Engineer: The target is a DUF6630 domain-containing protein from Candidatus Collierbacteria: MRLTQSERKAIFDQALGANKSFGVDWNFDAEDVAFNIKQVVPHLDINGVRPKQINGDWIEIVTIEGKDYQFNLDSEIKPLEIVGKANLHLKSTGQTFVLFDSKDDEYCFILISLSELPEYLEKGFIEI

The starting nanobody, numbered sequentially, is: QVQLQESGGGLVQPGGSLRLSCAASGDVSRILFLGWYRQSPGKQRELVATIISSASGDHVYSVKGRFTISRENAKNAWYLQMNSLKPEDTGVYYCHADLKTPDQSWGQGTQVTVSS

Co-folded model of the target and the binder:
Amino acid sequence: MRLTQSERKAIFDQALGANKSFGVDWNFDAEDVAFNIKQVVPHLDINGVRPKQINGDWIEIVTIEGKDYQFNLDSEIKPLEIVGKANLHLKSTGQTFVLFDSKDDEYCFILISLSELPEYLEKGFIEI
Amino acid sequence: QVQLQESGGGLVQPGGSLRLSCAASGDVSRILFLGWYRQSPGKQRELVATIISSASGDHVYSVKGRFTISRENAKNAWYLQMNSLKPEDTGVYYCHADLKTPDQSWGQGTQVTVSS
Repeated sequence: MRLTQSERKAIFDQALGANKSFGVDWNFDAEDVAFNIKQVVPHLDINGVRPKQINGDWIEIVTIEGKDYQFNLDSEIKPLEIVGKANLHLKSTGQTFVLFDSKDDEYCFILISLSELPEYLEKGFIEI
Repeated sequence: QVQLQESGGGLVQPGGSLRLSCAASGDVSRILFLGWYRQSPGKQRELVATIISSASGDHVYSVKGRFTISRENAKNAWYLQMNSLKPEDTGVYYCHADLKTPDQSWGQGTQVTVSS
């Protein structure tokens, strides 16, 4: 059963109190997003670095479990992209972030087990 | 490897519409995100819209409400529908794929010019 926006927000807030969720604004840099992921998943080897220019484009790099991922500095979905790459690594250990669409300019993520994914999708959370 | 080719760019009057196409070939199962970027003169590339494909379906994120990204499931093709075009939308539009590896793939770009 799809939940209302307020009911999904209550789930996000409860997860926040349990240190299983985080929110970031669209303008957070890769270091901030990586830091937030690390606080929720302390065993994930993840870090971001300051932006640098590659071939005339400003690029941010996030290293996840020894692999470097590049992201465009001015991407308005950069938090979504970074969490998407983190999910590639989390799924091997049975976990994933899902997205709560907050209706604001904030990206809100909840860490769940993969076994819970069908339930969260039915409630209206978004798989990434 | 994934290879991308855009088409559909051109000259259009303000208020008009264009539909850009992106055809993907190669190992398309490796695509995690597919998006459209644009580069206006003197500016860096900026994201316009993206689509996230998963086992449960597709999720679309569009930066501008006038632009809609969609996928044609059977053809490994993605589209950017651009409506109510303005001179500020002039630029080179690129199809981009983030892959399930650190690699990325870019198309060659298609020019969109909005001018009266």

Analyst: Every structure and change in binding here is predicted, not measured.

Engineer: The first round is Leu32Tyr + Leu99Arg. Leu32 in CDR1 rests against the target's helical Lys85 and Leu88, and the backbone of Leu99 in CDR3 hydrogen-bonds to that lysine. How well does this variant bind?

Analyst: Less well than the start, the prediction suggests. No reliable pose emerges. Tyrosine may crowd the helix, or arginine may repel Lys85, but the effects can't be separated.

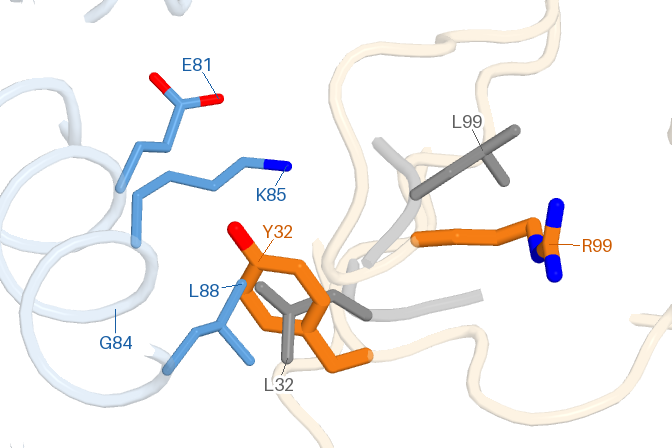
Leu32Tyr + Leu99Arg on the earlier pose, with old side chains gray, new ones orange, and target Glu81, Gly84, Lys85 and Leu88 blue. The close-ups each come from a single predicted structure, whose polar contacts are dashed; the description keeps to bonds found in a majority of the models.

Engineer: Next is His59Asn + Thr101Lys. His59 in CDR2 contacts target Ile126, while Thr101 in CDR3 grazes target Tyr69 and Lys85. Does this bind more tightly than the running best?

Analyst: No, predicted binding is weaker, and the placement is uncertain. Asparagine may cover Ile126 poorly, or the added positive charge may sit too near Lys85.

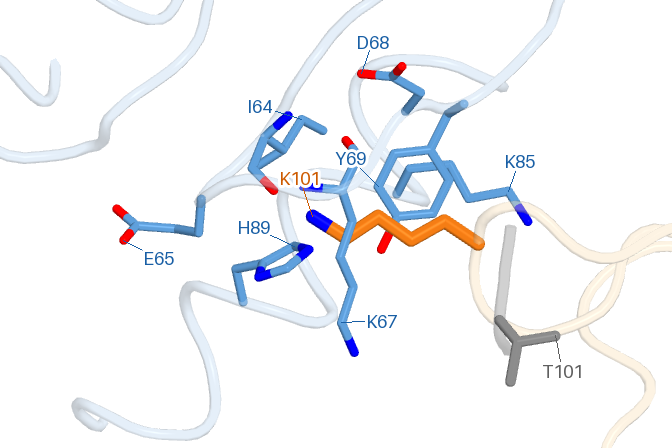
Thr101Lys on the earlier pose, near target Lys67, Tyr69 and Lys85.

Engineer: Phe33 in CDR1 lies against target Leu80, Glu81 and Gly84, and Pro102 in CDR3 against target Lys67 and Tyr69. Is Phe33Tyr + Pro102Ser expected to increase affinity?

Analyst: No, a decrease is expected, with no dependable pose. Either burying a hydroxyl or losing proline's rigidity could be responsible.

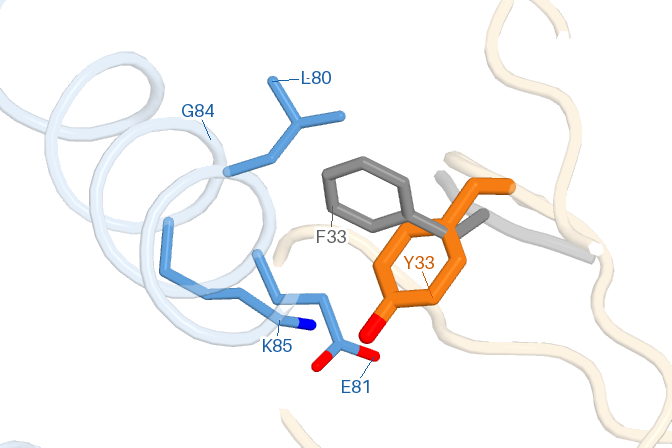
Phe33Tyr on the earlier pose, beside target Leu80, Glu81, Gly84 and Lys85.

Engineer: Thr101 only brushes the target's Tyr69 and Lys85. Would I regret ordering Thr101Ser?

Analyst: No, it improves predicted binding and becomes the running best. Ser101 makes a backbone hydrogen bond to Lys85, and the binder's framework Tyr61 gains contact with target Leu80. Dropping threonine's methyl may let the loop settle closer.

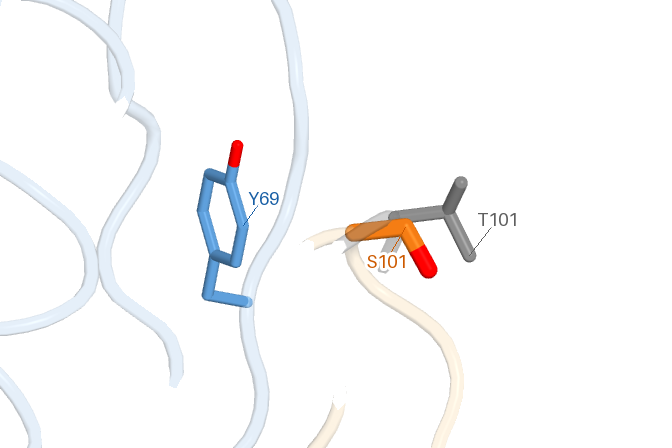
Thr101Ser beside target Tyr69.

Engineer: Arg30 in CDR1 has no lasting target contact, and Ile52 in CDR2 now just skims target Leu80 and Ile128. Does Arg30Ser + Ile52Leu raise, lower or preserve binding?

Analyst: It raises it in the prediction, so both changes carry forward. Ser30 makes no steady contact either, while Leu52 nestles against both hydrophobic residues, though the binder's Phe33 and Tyr61 lose contact with target Gly84 and Tyr107, respectively. Leucine's fit is a plausible cause, but this round doesn't isolate it.

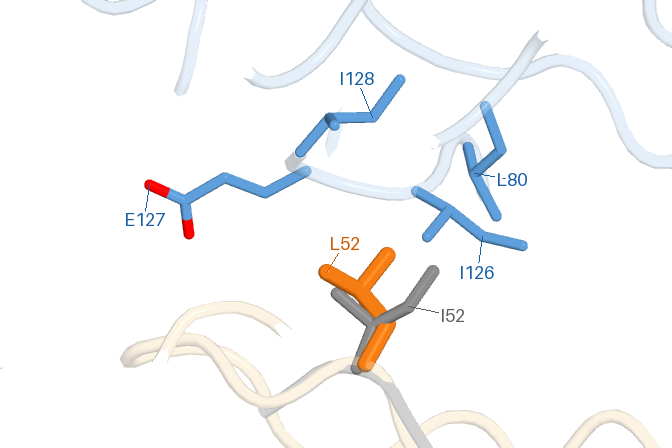
Ile52Leu among target Leu80, Ile126, Glu127 and Ile128.

Engineer: Asp98 in CDR3 forms a salt bridge with target Lys85 but sits near the like charge of target Glu81. How does the binder fare after Asp98Glu?

Analyst: It is predicted to bind less well. Glu98 loses the bridge and presses against Glu81, and the binder's Leu52 slips off target Leu80. The extra methylene seems to misplace the charge.

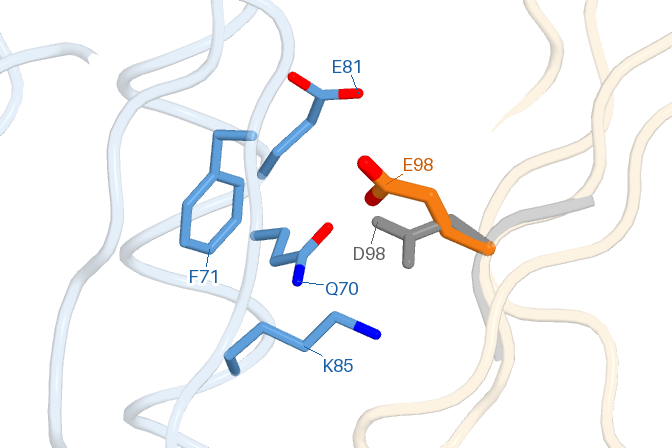
Asp98Glu near target Gln70, Phe71, Glu81 and Lys85.

Engineer: Asp98Tyr removes the charge that lies between the target's Glu81 and Lys85. Does it bind more tightly than the running best?

Analyst: No, modelled binding is far weaker, without a trustworthy pose. Any relief from repulsion is apparently outweighed by giving up the salt bridge and adding a bulky ring.

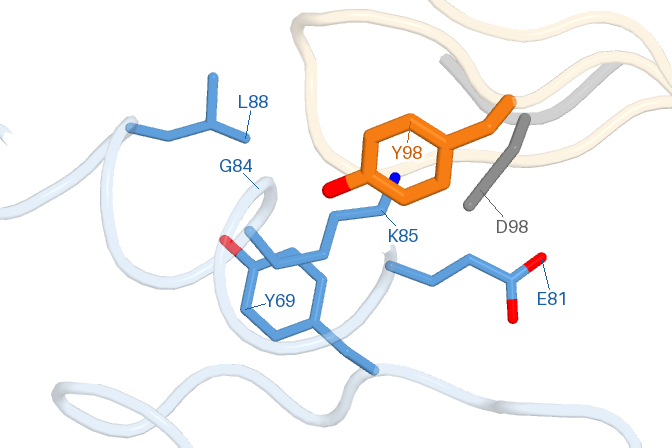
Asp98Tyr on the earlier pose, near target Tyr69, Glu81 and Lys85.

Engineer: Leu99 holds target Lys85 through its backbone. Should Leu99Tyr increase affinity?

Analyst: No, a large decrease is expected, and the pose is unresolved. A backbone bond doesn't explain a side-chain preference, but leucine may help shape CDR3, which would also fit the earlier pair containing arginine here.

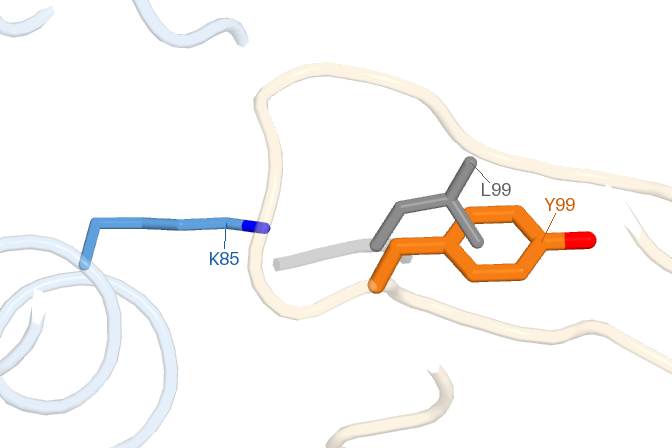
Leu99Tyr beside target Lys85.

Engineer: Would I regret Asp98Leu, which puts a similarly sized hydrophobic group in place of target Lys85's salt-bridge partner?

Analyst: Probably, as predicted binding gets much worse. Leu98 touches target Glu81 and Lys85 but can't pair with either charge. The binder's Leu52 and Pro102 also lose target Leu80 and Lys67, respectively. Filling the space seems a poor substitute for the bridge.

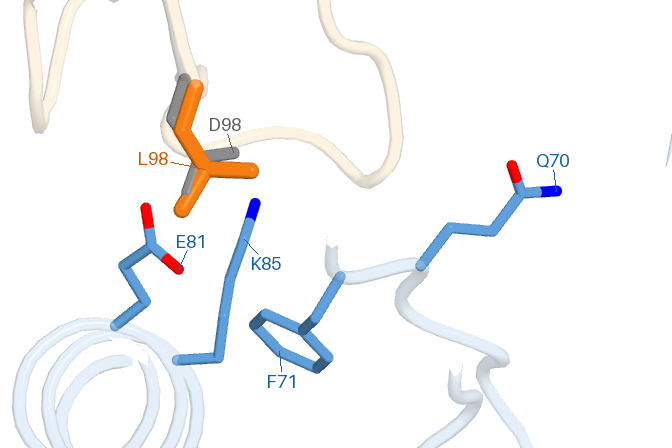
Asp98Leu near target Gln70, Phe71, Glu81 and Lys85.

Engineer: Asp98Trp replaces that same bridging aspartate with a large ring. Does it raise, lower or preserve binding?

Analyst: It sharply lowers computed binding, leaving no convincing pose. Taken together, the substitutions suggest this position needs both aspartate's charge and its short reach.

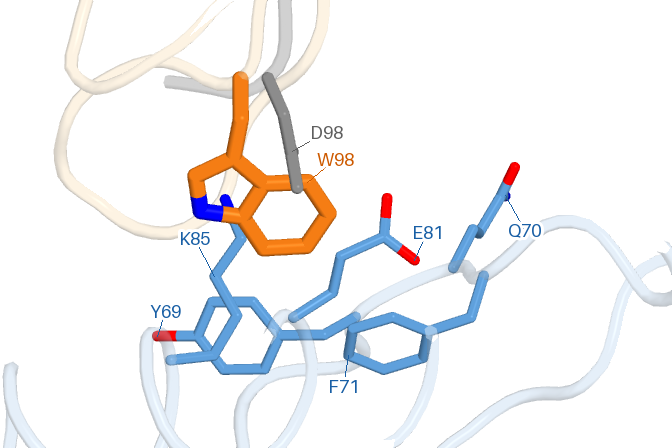
Asp98Trp on the earlier pose, near target Tyr69, Phe71, Glu81 and Lys85.

Engineer: Leu52 sits against target Leu80 and Ile128. How well does the design bind after Leu52Glu?

Analyst: It is expected to bind far less well, and it can't be placed with confidence. Burying a carboxylate against hydrophobic side chains is likely costly, and the target's nearby Glu127 may add repulsion.

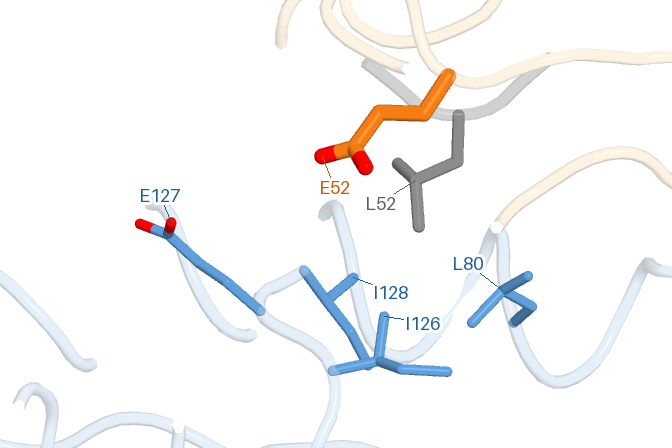
Leu52Glu on the earlier pose, among target Leu80, Ile126, Glu127 and Ile128.

Engineer: Gln104 in CDR3 hydrogen-bonds to the backbone of Gln70, in a target strand. Does Gln104Leu bind more tightly than the running best?

Analyst: No, predicted binding is much weaker. Leucine still touches Gln70, but its side chain can't hydrogen-bond. The binder's Leu52 also loses target Leu80, and its Ser56 loses a hydrogen bond to target Glu127, suggesting that Gln104 helps align the wider interface.

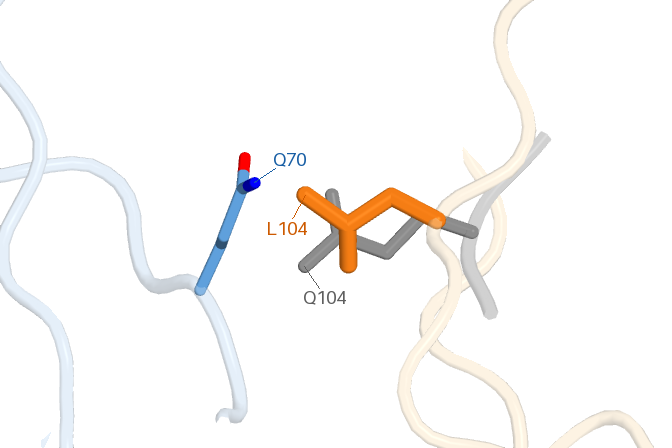
Gln104Leu beside target Gln70.

Engineer: Pro102 leans on the target's strand residues Lys67 and Tyr69. Is Pro102Ser alone expected to increase affinity?

Analyst: No, a large drop is expected, with no settled pose. Proline probably stiffens CDR3 and offers a nonpolar face to the tyrosine, while serine does neither. This could account for the earlier pair's result, leaving Phe33Tyr's own effect unknown.

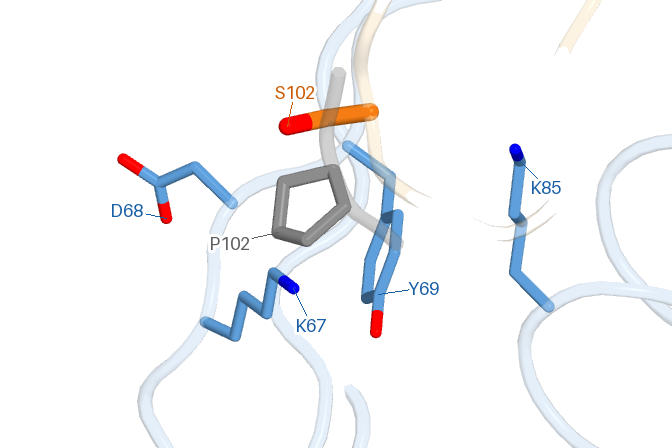
Pro102Ser near target Lys67, Asp68, Tyr69 and Lys85.

Engineer: Ser53 in CDR2 has no steady contact with the target. Would I regret ordering Ser53Val?

Analyst: No, modelled binding improves, making this the running best. Val53 has no steady contact either, though the binder's framework Gln44 gains a hydrogen bond to target Asp74. Valine might stabilize CDR2, but local contacts don't explain the gain.

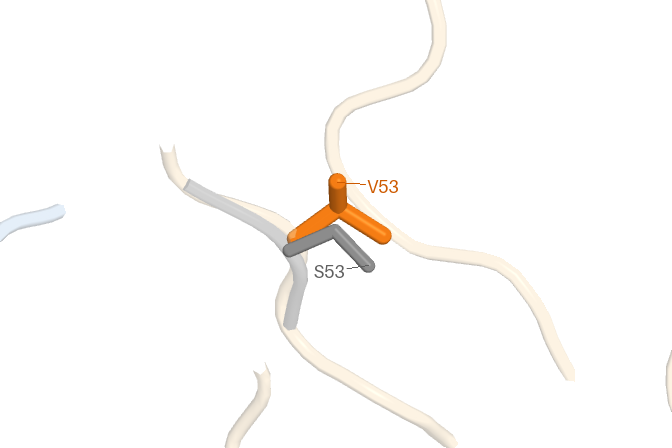
Ser53Val, with no target residue close enough to be drawn.

Engineer: Leu52 still contacts target Leu80 and Ile128. Does restoring isoleucine with Leu52Ile raise, lower or preserve binding?

Analyst: It lowers predicted binding. Ile52 keeps only Ile128. The binder's Phe33, Tyr37 and Gln44 also lose contacts with target Ile77, Asn72 and Asp74, respectively. This isolates leucine's advantage, perhaps because branching farther from the backbone helps it span both partners.

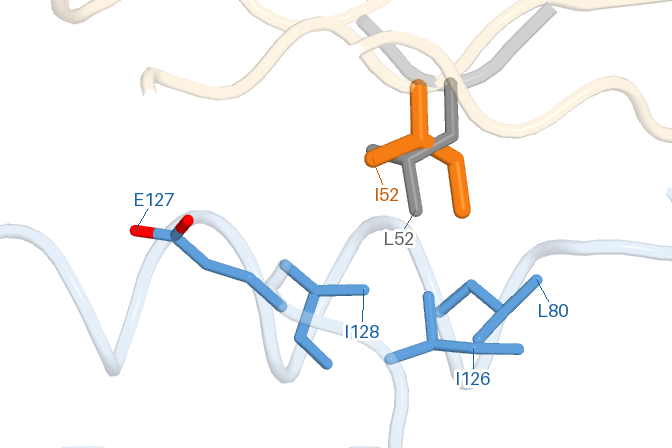
Leu52Ile among target Leu80, Ile126, Glu127 and Ile128.

Engineer: With Val53 in place, Pro102 still rests on target Lys67 and Tyr69. How does Pro102Ser bind now?

Analyst: It is predicted to bind far less well than the running best, again without a reliable pose. The improvement from Val53 apparently can't compensate for losing the proline ring.

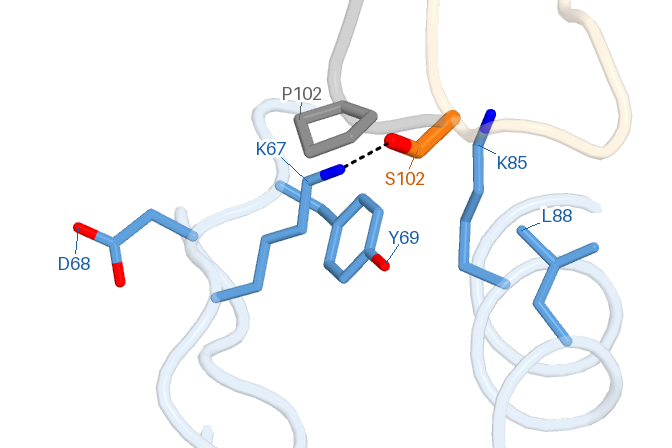
Pro102Ser near target Lys67, Tyr69, Lys85 and Leu88.

Engineer: Which design is best overall?

Analyst: The one with Arg30Ser + Ile52Leu + Ser53Val + Thr101Ser, which has a confident modelled interface and is predicted to bind far better than the start: QVQLQESGGGLVQPGGSLRLSCAASGDVSSILFLGWYRQSPGKQRELVATILVSASGDHVYSVKGRFTISRENAKNAWYLQMNSLKPEDTGVYYCHADLKSPDQSWGQGTQVTVSS

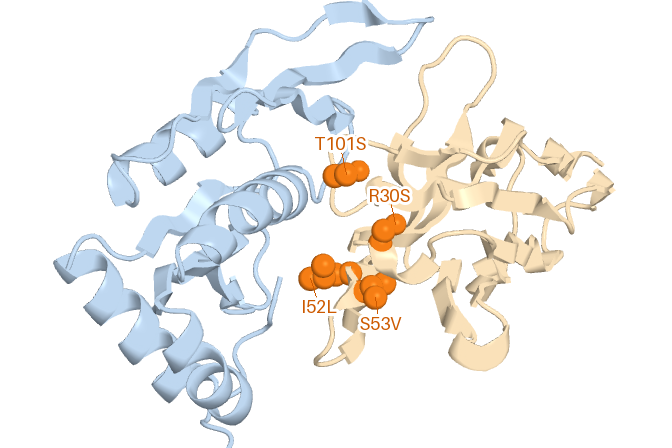
The final complex, target pale blue and binder pale orange, with side chains that differ from the start as orange spheres.

Engineer: What does this target want from a binder?

Analyst: The predictions favor a precise polar fit around the target's Lys85: a short acidic Asp98 for the salt bridge, and backbone hydrogen bonds from Leu99 and a small Ser101. Along the target's strand, they favor rigid Pro102 against Lys67 and Tyr69, and hydrogen-bonding Gln104 at Gln70. Its hydrophobic Leu80 and Ile128 suit Leu52, with valine preferred next door at binder position 53.

The binder's Phe33, Leu47, Thr50 and Tyr61 also cover target Ile77, while its Tyr37, Gln44, Arg45 and Ser56 make polar links to target Asn72, Asp74, Asp57 and Glu127, respectively, though none was varied alone.

In the binder, the predictions argue against longer or uncharged residues at 98, tyrosine at 99, a negative charge or isoleucine at 52, and trading away the proline at 102 or the hydrogen bond at 104.